The starting design is an antibody Fv modelled against a bacterial thioredoxin family protein, with acidic side chains facing the target's lysines and tyrosines resting on its surface. Every structure and binding change described here is a computational prediction, and none has been observed experimentally.

Starting design: VH: EVQLQQSGPDLVKPGASVKISCKTSGYIFTDDDLHWVKQSHGKSLEWIGGIDPEDGETSYNQKFKDKATMTVDKSSSTGYMELRSLTSEDSAVYYCTRNYYDIEKNQPISYWGQGTLVTVSS VL: DIQMTQTTSSLSASLGDRVTITCSASQGIKKNLNWYQQKPDGTVKLLIYYASVLQSGVPSRFSGSGSGTDYSLTISNLEPEDIATYYCQQDYGDPDTFGGGTKLEIK

Target: MNKNKLRIELLLASPPTGKCQKLLNMVESIKDEVDRDVKLDVYFAGSSNTKTPSEGYKKAVRSKRIRIPASFVNGEKFSEKKIPKKEDFINKISQY

Predicted complex (target, then binder):
Amino acid sequence: MNKNKLRIELLLASPPTGKCQKLLNMVESIKDEVDRDVKLDVYFAGSSNTKTPSEGYKKAVRSKRIRIPASFVNGEKFSEKKIPKKEDFINKISQY
Amino acid sequence: EVQLQQSGPDLVKPGASVKISCKTSGYIFTDDDLHWVKQSHGKSLEWIGGIDPEDGETSYNQKFKDKATMTVDKSSSTGYMELRSLTSEDSAVYYCTRNYYDIEKNQPISYWGQGTLVTVSS
Amino acid sequence: DIQMTQTTSSLSASLGDRVTITCSASQGIKKNLNWYQQKPDGTVKLLIYYASVLQSGVPSRFSGSGSGTDYSLTISNLEPEDIATYYCQQDYGDPDTFGGGTKLEIK
Repeated sequence: MNKNKLRIELLLASPPTGKCQKLLNMVESIKDEVDRDVKLDVYFAGSSNTKTPSEGYKKAVRSKRIRIPASFVNGEKFSEKKIPKKEDFINKISQY
Repeated sequence: EVQLQQSGPDLVKPGASVKISCKTSGYIFTDDDLHWVKQSHGKSLEWIGGIDPEDGETSYNQKFKDKATMTVDKSSSTGYMELRSLTSEDSAVYYCTRNYYDIEKNQPISYWGQGTLVTVSS
Repeated sequence: DIQMTQTTSSLSASLGDRVTITCSASQGIKKNLNWYQQKPDGTVKLLIYYASVLQSGVPSRFSGSGSGTDYSLTISNLEPEDIATYYCQQDYGDPDTFGGGTKLEIK
């Protein structure tokens, strides 16, 4: 079982300002701090993506109005509108 | 049309408290945070803090943590900020603001109330 | 806190002039720099976000530039309605912070 692979997806404003920039900064900090192989994919509202989003991301964006900034950990929505606390994000990561 | 209508000017004595209101209309109140900004006598603007109207969660600029208390009333779509233990340094214009990213327009949007003058004098 | 500095506190210019207002940050802010206009009556309006992107409805005579720590707002062909105080603001770090403002007067 590969516990070291982790995908974090963010849906942010284009360009990221306010909360969006702050969430991006937090996740970059977490990526630098954890001893794991983290793939960070950032999607910008109103822009085409060159990457294939997770199925959980696609479902969340398609089925309901999603508020930004939003975060997904291994395809599971973790936060929307609010910036989660750093320790809560790290705890969520540990569950994968 | 989005509007943020603030309460009228206040003249208060040192040591007292004042509570400023910000009544919103034209959008879903709980969609976005409400922020408060201080402007002292035509000087720089200072961010005081923000509150999430959905659950009342706040974040404060450390400078204002012991001075300001932000609350909301969902039923009236109104935000409040109370300033405590007033001194002359609290004399200022206070703004409520709504800042959000409009996905359909693909741009940030910033709405400001008209400002509330607070004057602290003996 | 990230300090924002506008070294020019007031500026006097003639109608039709081109003026440039500068703003510097105490650290890099990756273009997370906004420009606000405050009219004499106190009304506040976002002009430019992300250093250079013009808000809808803002005249094209307004422009912004910069990166890293150094940013500027340029107003070309100055109009009477441009009498205002202009503030830069960073939203890169917490707390959000503003420059001291530059008051623009028309002589």

Numbering runs sequentially along each chain, and antibody residues are marked VH or VL. In CDR-H1, VH D31 and D33 form salt bridges with target R65 and K19, respectively. In CDR-H2, VH D52, D55 and E57 gather around target K82, with VH D52 also reaching K81. CDR-H3 lies against target A13 and I68, while the VL loops cover target P15, G18 and the helical residues Q21 and K22. Each round mutates the baseline, meaning the best design so far.

Round 1 makes VL Y92→H in CDR-L3, and predicted binding is weaker. The tyrosine rests against target Q21, whereas the histidine variant cannot be placed reliably. The smaller, more polar ring may cover this part of the helix less well.

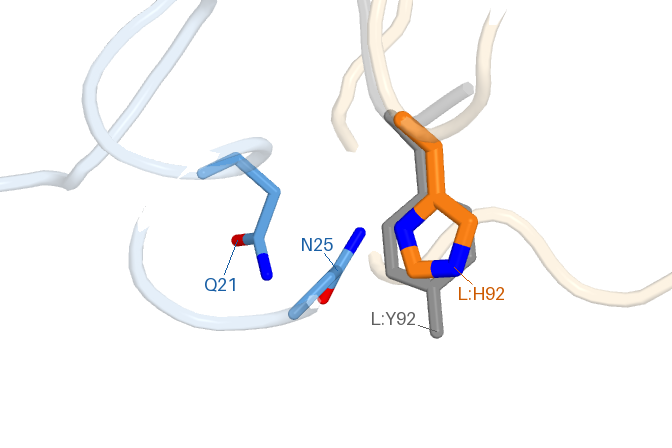
VL Y92→H is shown with target Q21 and N25, with the old side chain in gray, the new one in orange and target residues in blue. These views use one predicted model apiece and draw its polar contacts as dashes; some don't hold up in repeat predictions, and the text doesn't count them.

Round 2 brings VH E57→R in CDR-H2, which is neither a gain nor a loss in predicted binding. A salt bridge with target K82 gives way to a hydrogen bond with the backbone of target I83. The new bond may offset the lost one, and the baseline stays.

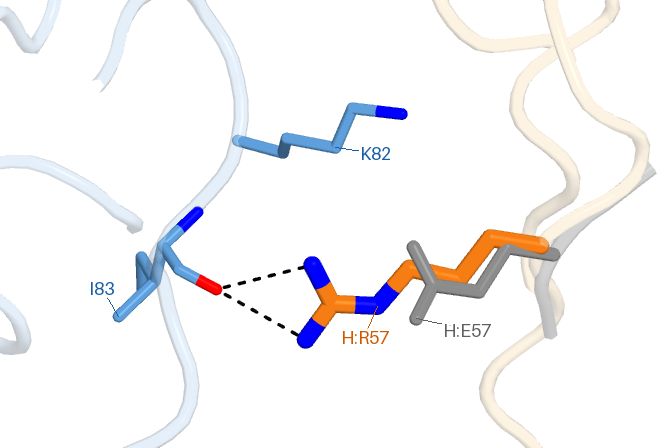
VH E57→R is shown with target K82 and I83.

Round 3 compares VH T30→H in CDR-H1 with the baseline, and neither emerges as the better predicted binder. Both residues hydrogen-bond to target K81 through their own backbone, which probably explains why the side chain makes little difference. Threonine stays.

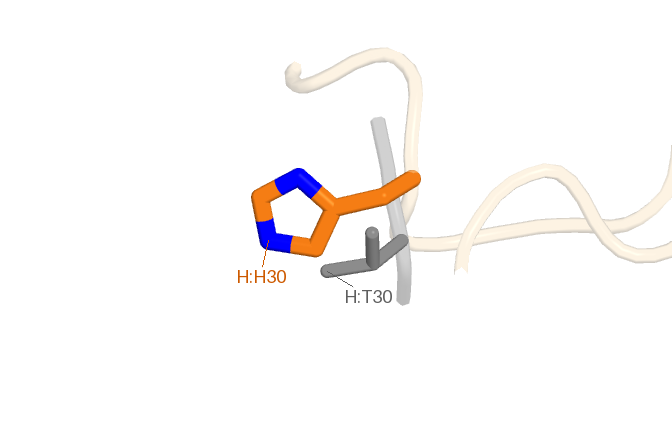
VH T30→H is shown with no target residue near enough to draw.

In round 4, binding after VH Y101→F in CDR-H3 is predicted to be weaker. The tyrosine lies against target A13 and I68, and the variant has no dependable bound arrangement. Phenylalanine lacks only the hydroxyl, so that group seems to matter, although the starting contacts do not show why.

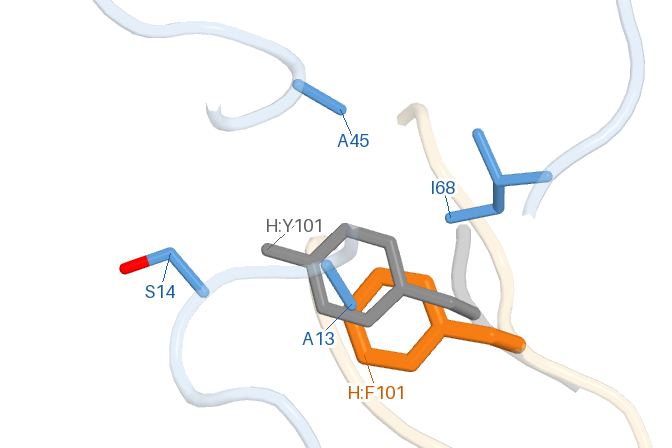
VH Y101→F is shown with target A13, S14, A45 and I68.

Round 5 pairs VH E54→Q with VH D55→W in CDR-H2, a large step backward in predicted binding. In the baseline, VH E54 grazes target K81 and VH D55 forms a salt bridge with target K82. The variant's placement is uncertain. Losing negative charge beside the lysines could hurt, as could the bulky tryptophan, but the two mutations cannot be judged separately here.

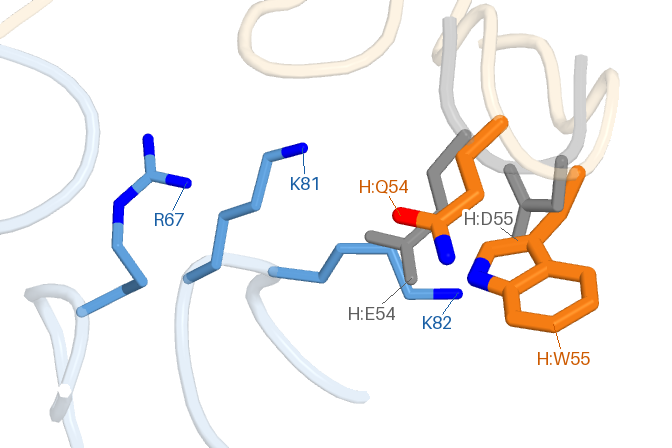
VH E54→Q and D55→W are shown with target R67, K81 and K82.

Round 6 sets VH I103→R in CDR-H3 against the baseline, and the variant is the better predicted binder. Arginine preserves the isoleucine's packing against target I68 and adds a hydrogen bond to the backbone of target I66. A long hydrocarbon stem with a polar tip can do both jobs, apparently outweighing the loss of the backbone hydrogen bond from VH D31 to target K81. The mutation joins the baseline.

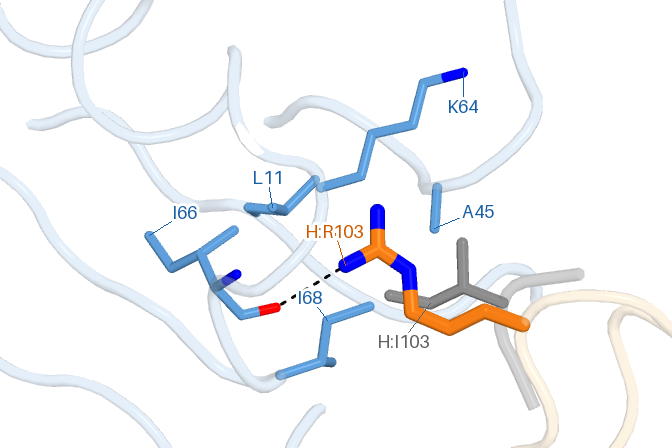
VH I103→R is shown with target L11, A45, K64, I66 and I68.

In round 7, computed binding after VH P108→L in CDR-H3 is stronger. Proline has no lasting contact with the target, and leucine only brushes target T17, while VH R103 loses its packing against target I68. These contacts do not explain the gain, though replacing a rigid proline may let the loop settle differently. The leucine is carried forward.

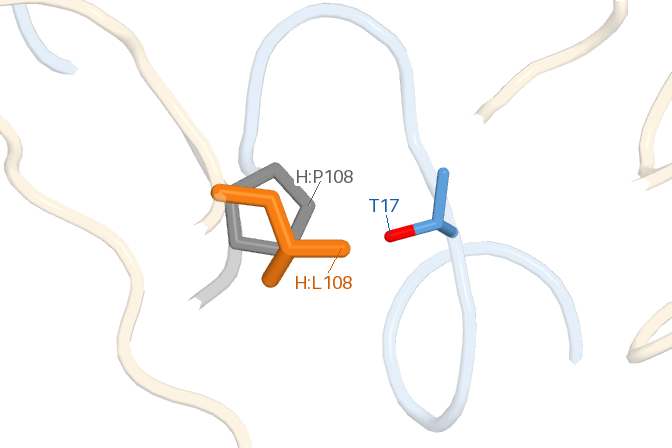
VH P108→L is shown with target T17.

Round 8 changes the same position with VH L108→D, a major setback for predicted binding. Aspartate turns the glancing contact with target T17 into a hydrogen bond, but VH Y101 loses the hydrogen bond it makes in the baseline to the backbone of target S14. That loss, or the cost of stripping water from a charged group, may outweigh the new bond. Leucine stays.

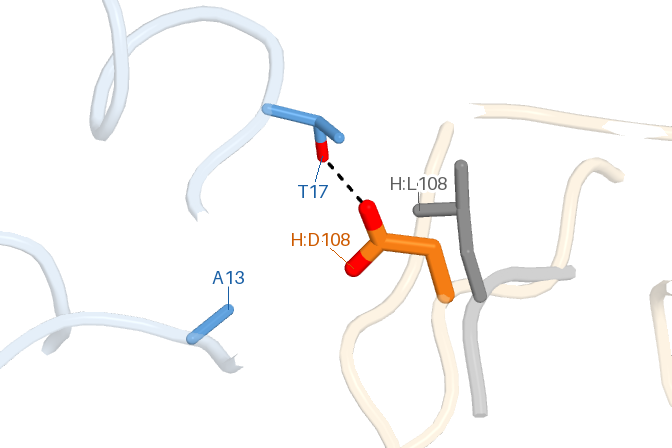
VH L108→D is shown with target A13 and T17.

Round 9 tries VL Y92→H on the updated baseline, and of the two, the baseline is by far the better predicted binder. Here the tyrosine lies against target Q21 and N25 and hydrogen-bonds to N25 through its backbone. Histidine also bonds to target N25 but gives up the packing, and VL N32 loses its hydrogen bond to target Q21. New packing between VL V53 and target P15 appears too little to repay the poorer coverage of the helix.

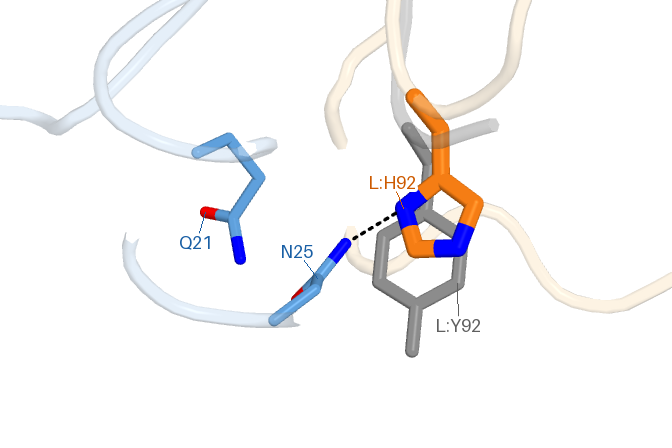
VL Y92→H is shown with target Q21 and N25.

In round 10, binding after VL Y50→P in CDR-L2 is expected to be much weaker. The tyrosine sits against target P15 and T17, and the proline variant cannot be positioned with confidence. Aromatic rings often stack well on prolines such as target P15. The mutation removes that surface and may also distort the antibody loop.

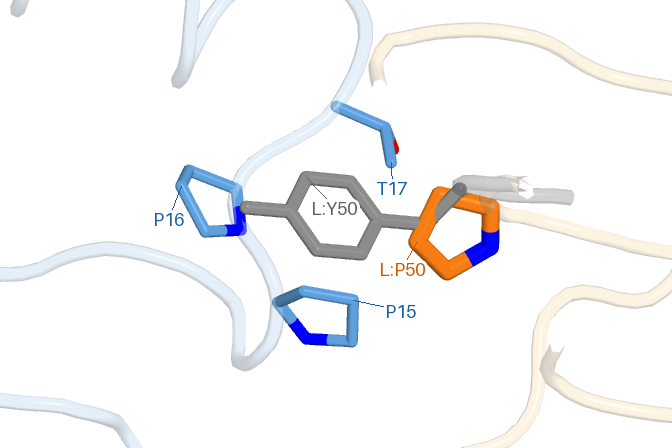
VL Y50→P, laid onto the earlier design's pose, is shown with target P15, P16 and T17.

Round 11 makes VH D55→T in CDR-H2, a step backward in modelled binding. The salt bridge with target K82 disappears, threonine finds no stable contact, and VH E57 stops packing against the same lysine. Together with round 5, this suggests that the position needs its negative charge.

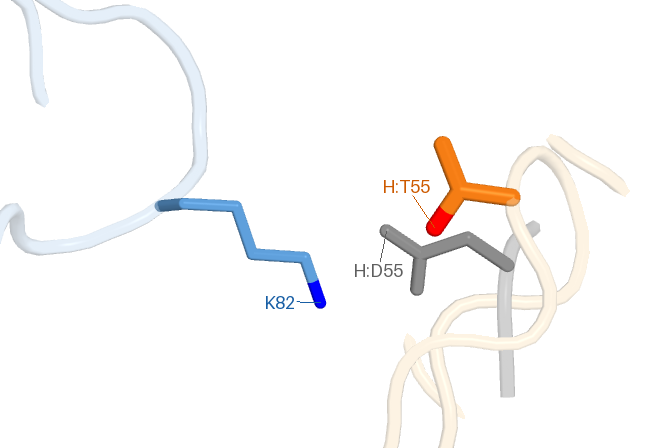
VH D55→T is shown with target K82.

Round 12 combines VL K30→N in CDR-L1 with VL Y50→W in CDR-L2, and neither variant nor baseline is predicted to bind appreciably better. VL K30 had a salt bridge with target E28, whereas asparagine only skims target Q21. Tryptophan keeps the packing against target P15 and T17 and extends it to P16. A loss and a gain may cancel, or both may be small. Neither mutation is kept.

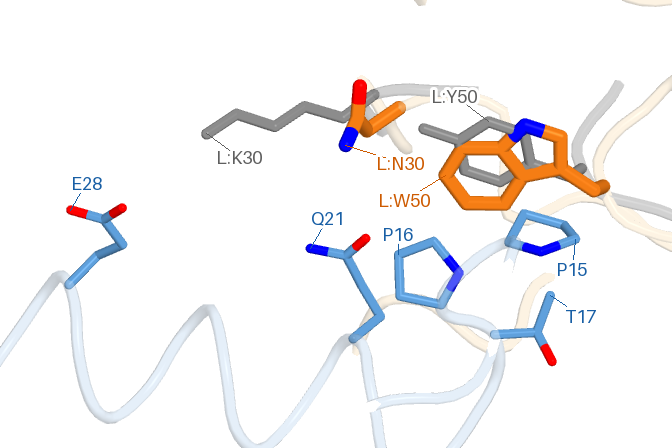
VL K30→N and Y50→W are shown with target P15, P16, T17, Q21 and E28.

In round 13, predicted binding after VH N106→K in CDR-H3 and VL Y50→F in CDR-L2 is about the same. VH N106 rests on target S14 and hydrogen-bonds to its backbone. The lysine lies against target S47 instead, and VH R103 gains packing against target R65. Phenylalanine still covers target P15 and T17, suggesting that the ring matters more than the hydroxyl there, though the paired mutation leaves this uncertain. The baseline is unchanged.

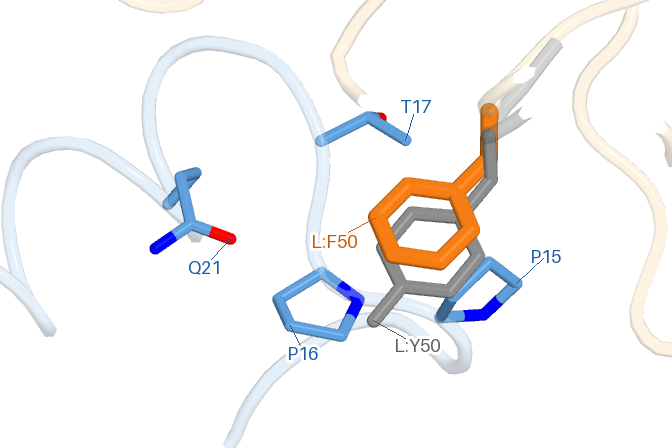
VL Y50→F is shown with target P15, P16, T17 and Q21.

Round 14 joins VL G93→D and VL D94→N in CDR-L3, an improvement in predicted binding. VL position 93 makes only marginal contact with target K22 before and after. At VL position 94, packing against that lysine persists while the salt bridge becomes a hydrogen bond. The contacts offer no clear reason for the gain. Shifting the charge along the loop or replacing a flexible glycine might help, but neither mutation can take the credit alone. Both enter the baseline.

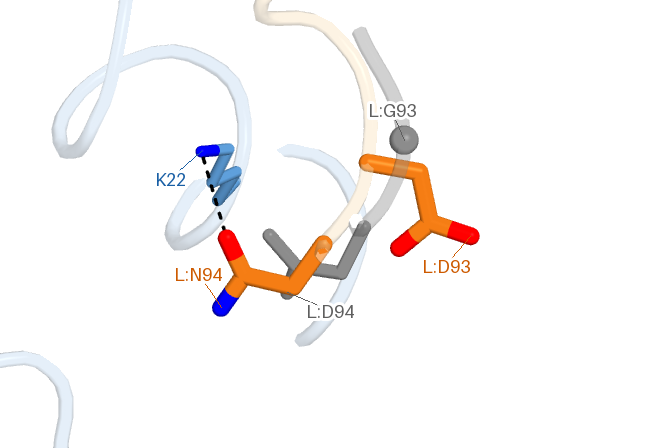
VL G93→D and D94→N are shown with target K22.

Round 15 compares VL Y50→Q in CDR-L2 with the baseline, and the baseline is predicted to bind far better. Glutamine keeps the tyrosine's contact with target P15 but loses T17. Since the tryptophan and phenylalanine variants hold up while proline and glutamine do not, this target loop seems to favor a broad aromatic face.

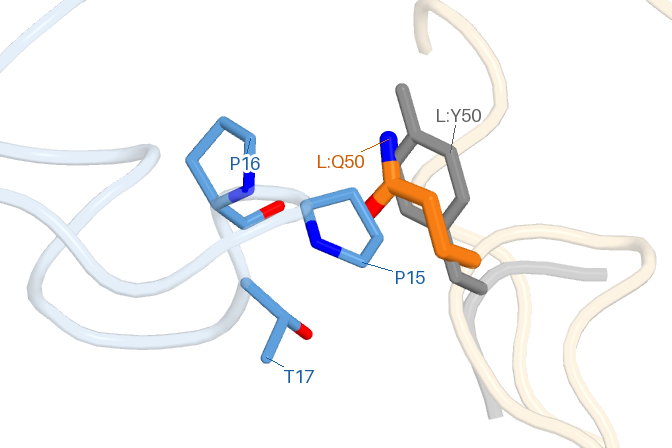
VL Y50→Q is shown with target P15, P16 and T17.

The best design overall comes from round 14 and carries VH I103→R, VH P108→L, VL G93→D and VL D94→N. It is predicted to bind far better than the starting design, and its interface is modelled with confidence.

Final design: VH: EVQLQQSGPDLVKPGASVKISCKTSGYIFTDDDLHWVKQSHGKSLEWIGGIDPEDGETSYNQKFKDKATMTVDKSSSTGYMELRSLTSEDSAVYYCTRNYYDREKNQLISYWGQGTLVTVSS VL: DIQMTQTTSSLSASLGDRVTITCSASQGIKKNLNWYQQKPDGTVKLLIYYASVLQSGVPSRFSGSGSGTDYSLTISNLEPEDIATYYCQQDYDNPDTFGGGTKLEIK

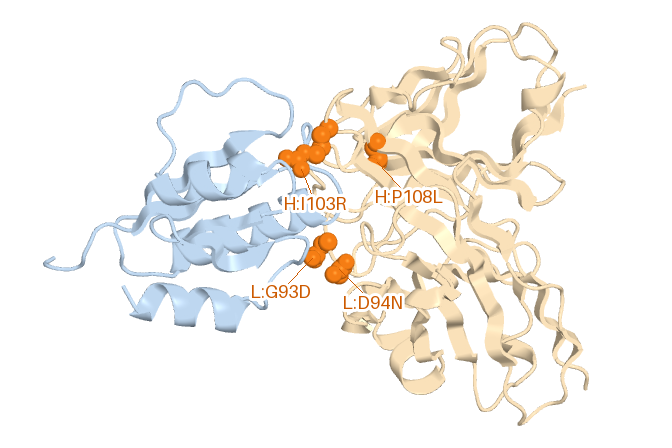
The whole final complex is shown with the target in pale blue, the antibody in pale orange and the side chains that differ from the start as orange spheres.

Against this target, the predictions favor acidic side chains facing the basic ones: VH D33 at target K19, VH D52, E54 and D55 around target R67, K81 and K82, and VL D96 at target K22. Some salt bridges appear dispensable, since VH E57 tolerates arginine and the VL D93 and N94 pair is favored despite giving one up.

They also favor an aromatic ring at VL position 50 over target P15 and T17, tyrosine at VL position 92 against target Q21 and N25, and tyrosine at VH position 101, which lies on target A13 and I68 and bonds to the backbone of S14. Elsewhere in CDR-H3, arginine at VH position 103 reaches the backbone of target I66 and, in the final design, rests against A45, while leucine is preferred at VH position 108. The changes to avoid, by these predictions, are removing the ring of VL Y50, the hydroxyl of VH Y101 or the charge of VH D55, and placing histidine at VL position 92 or aspartate at VH position 108, even though each can offer the target a hydrogen bond.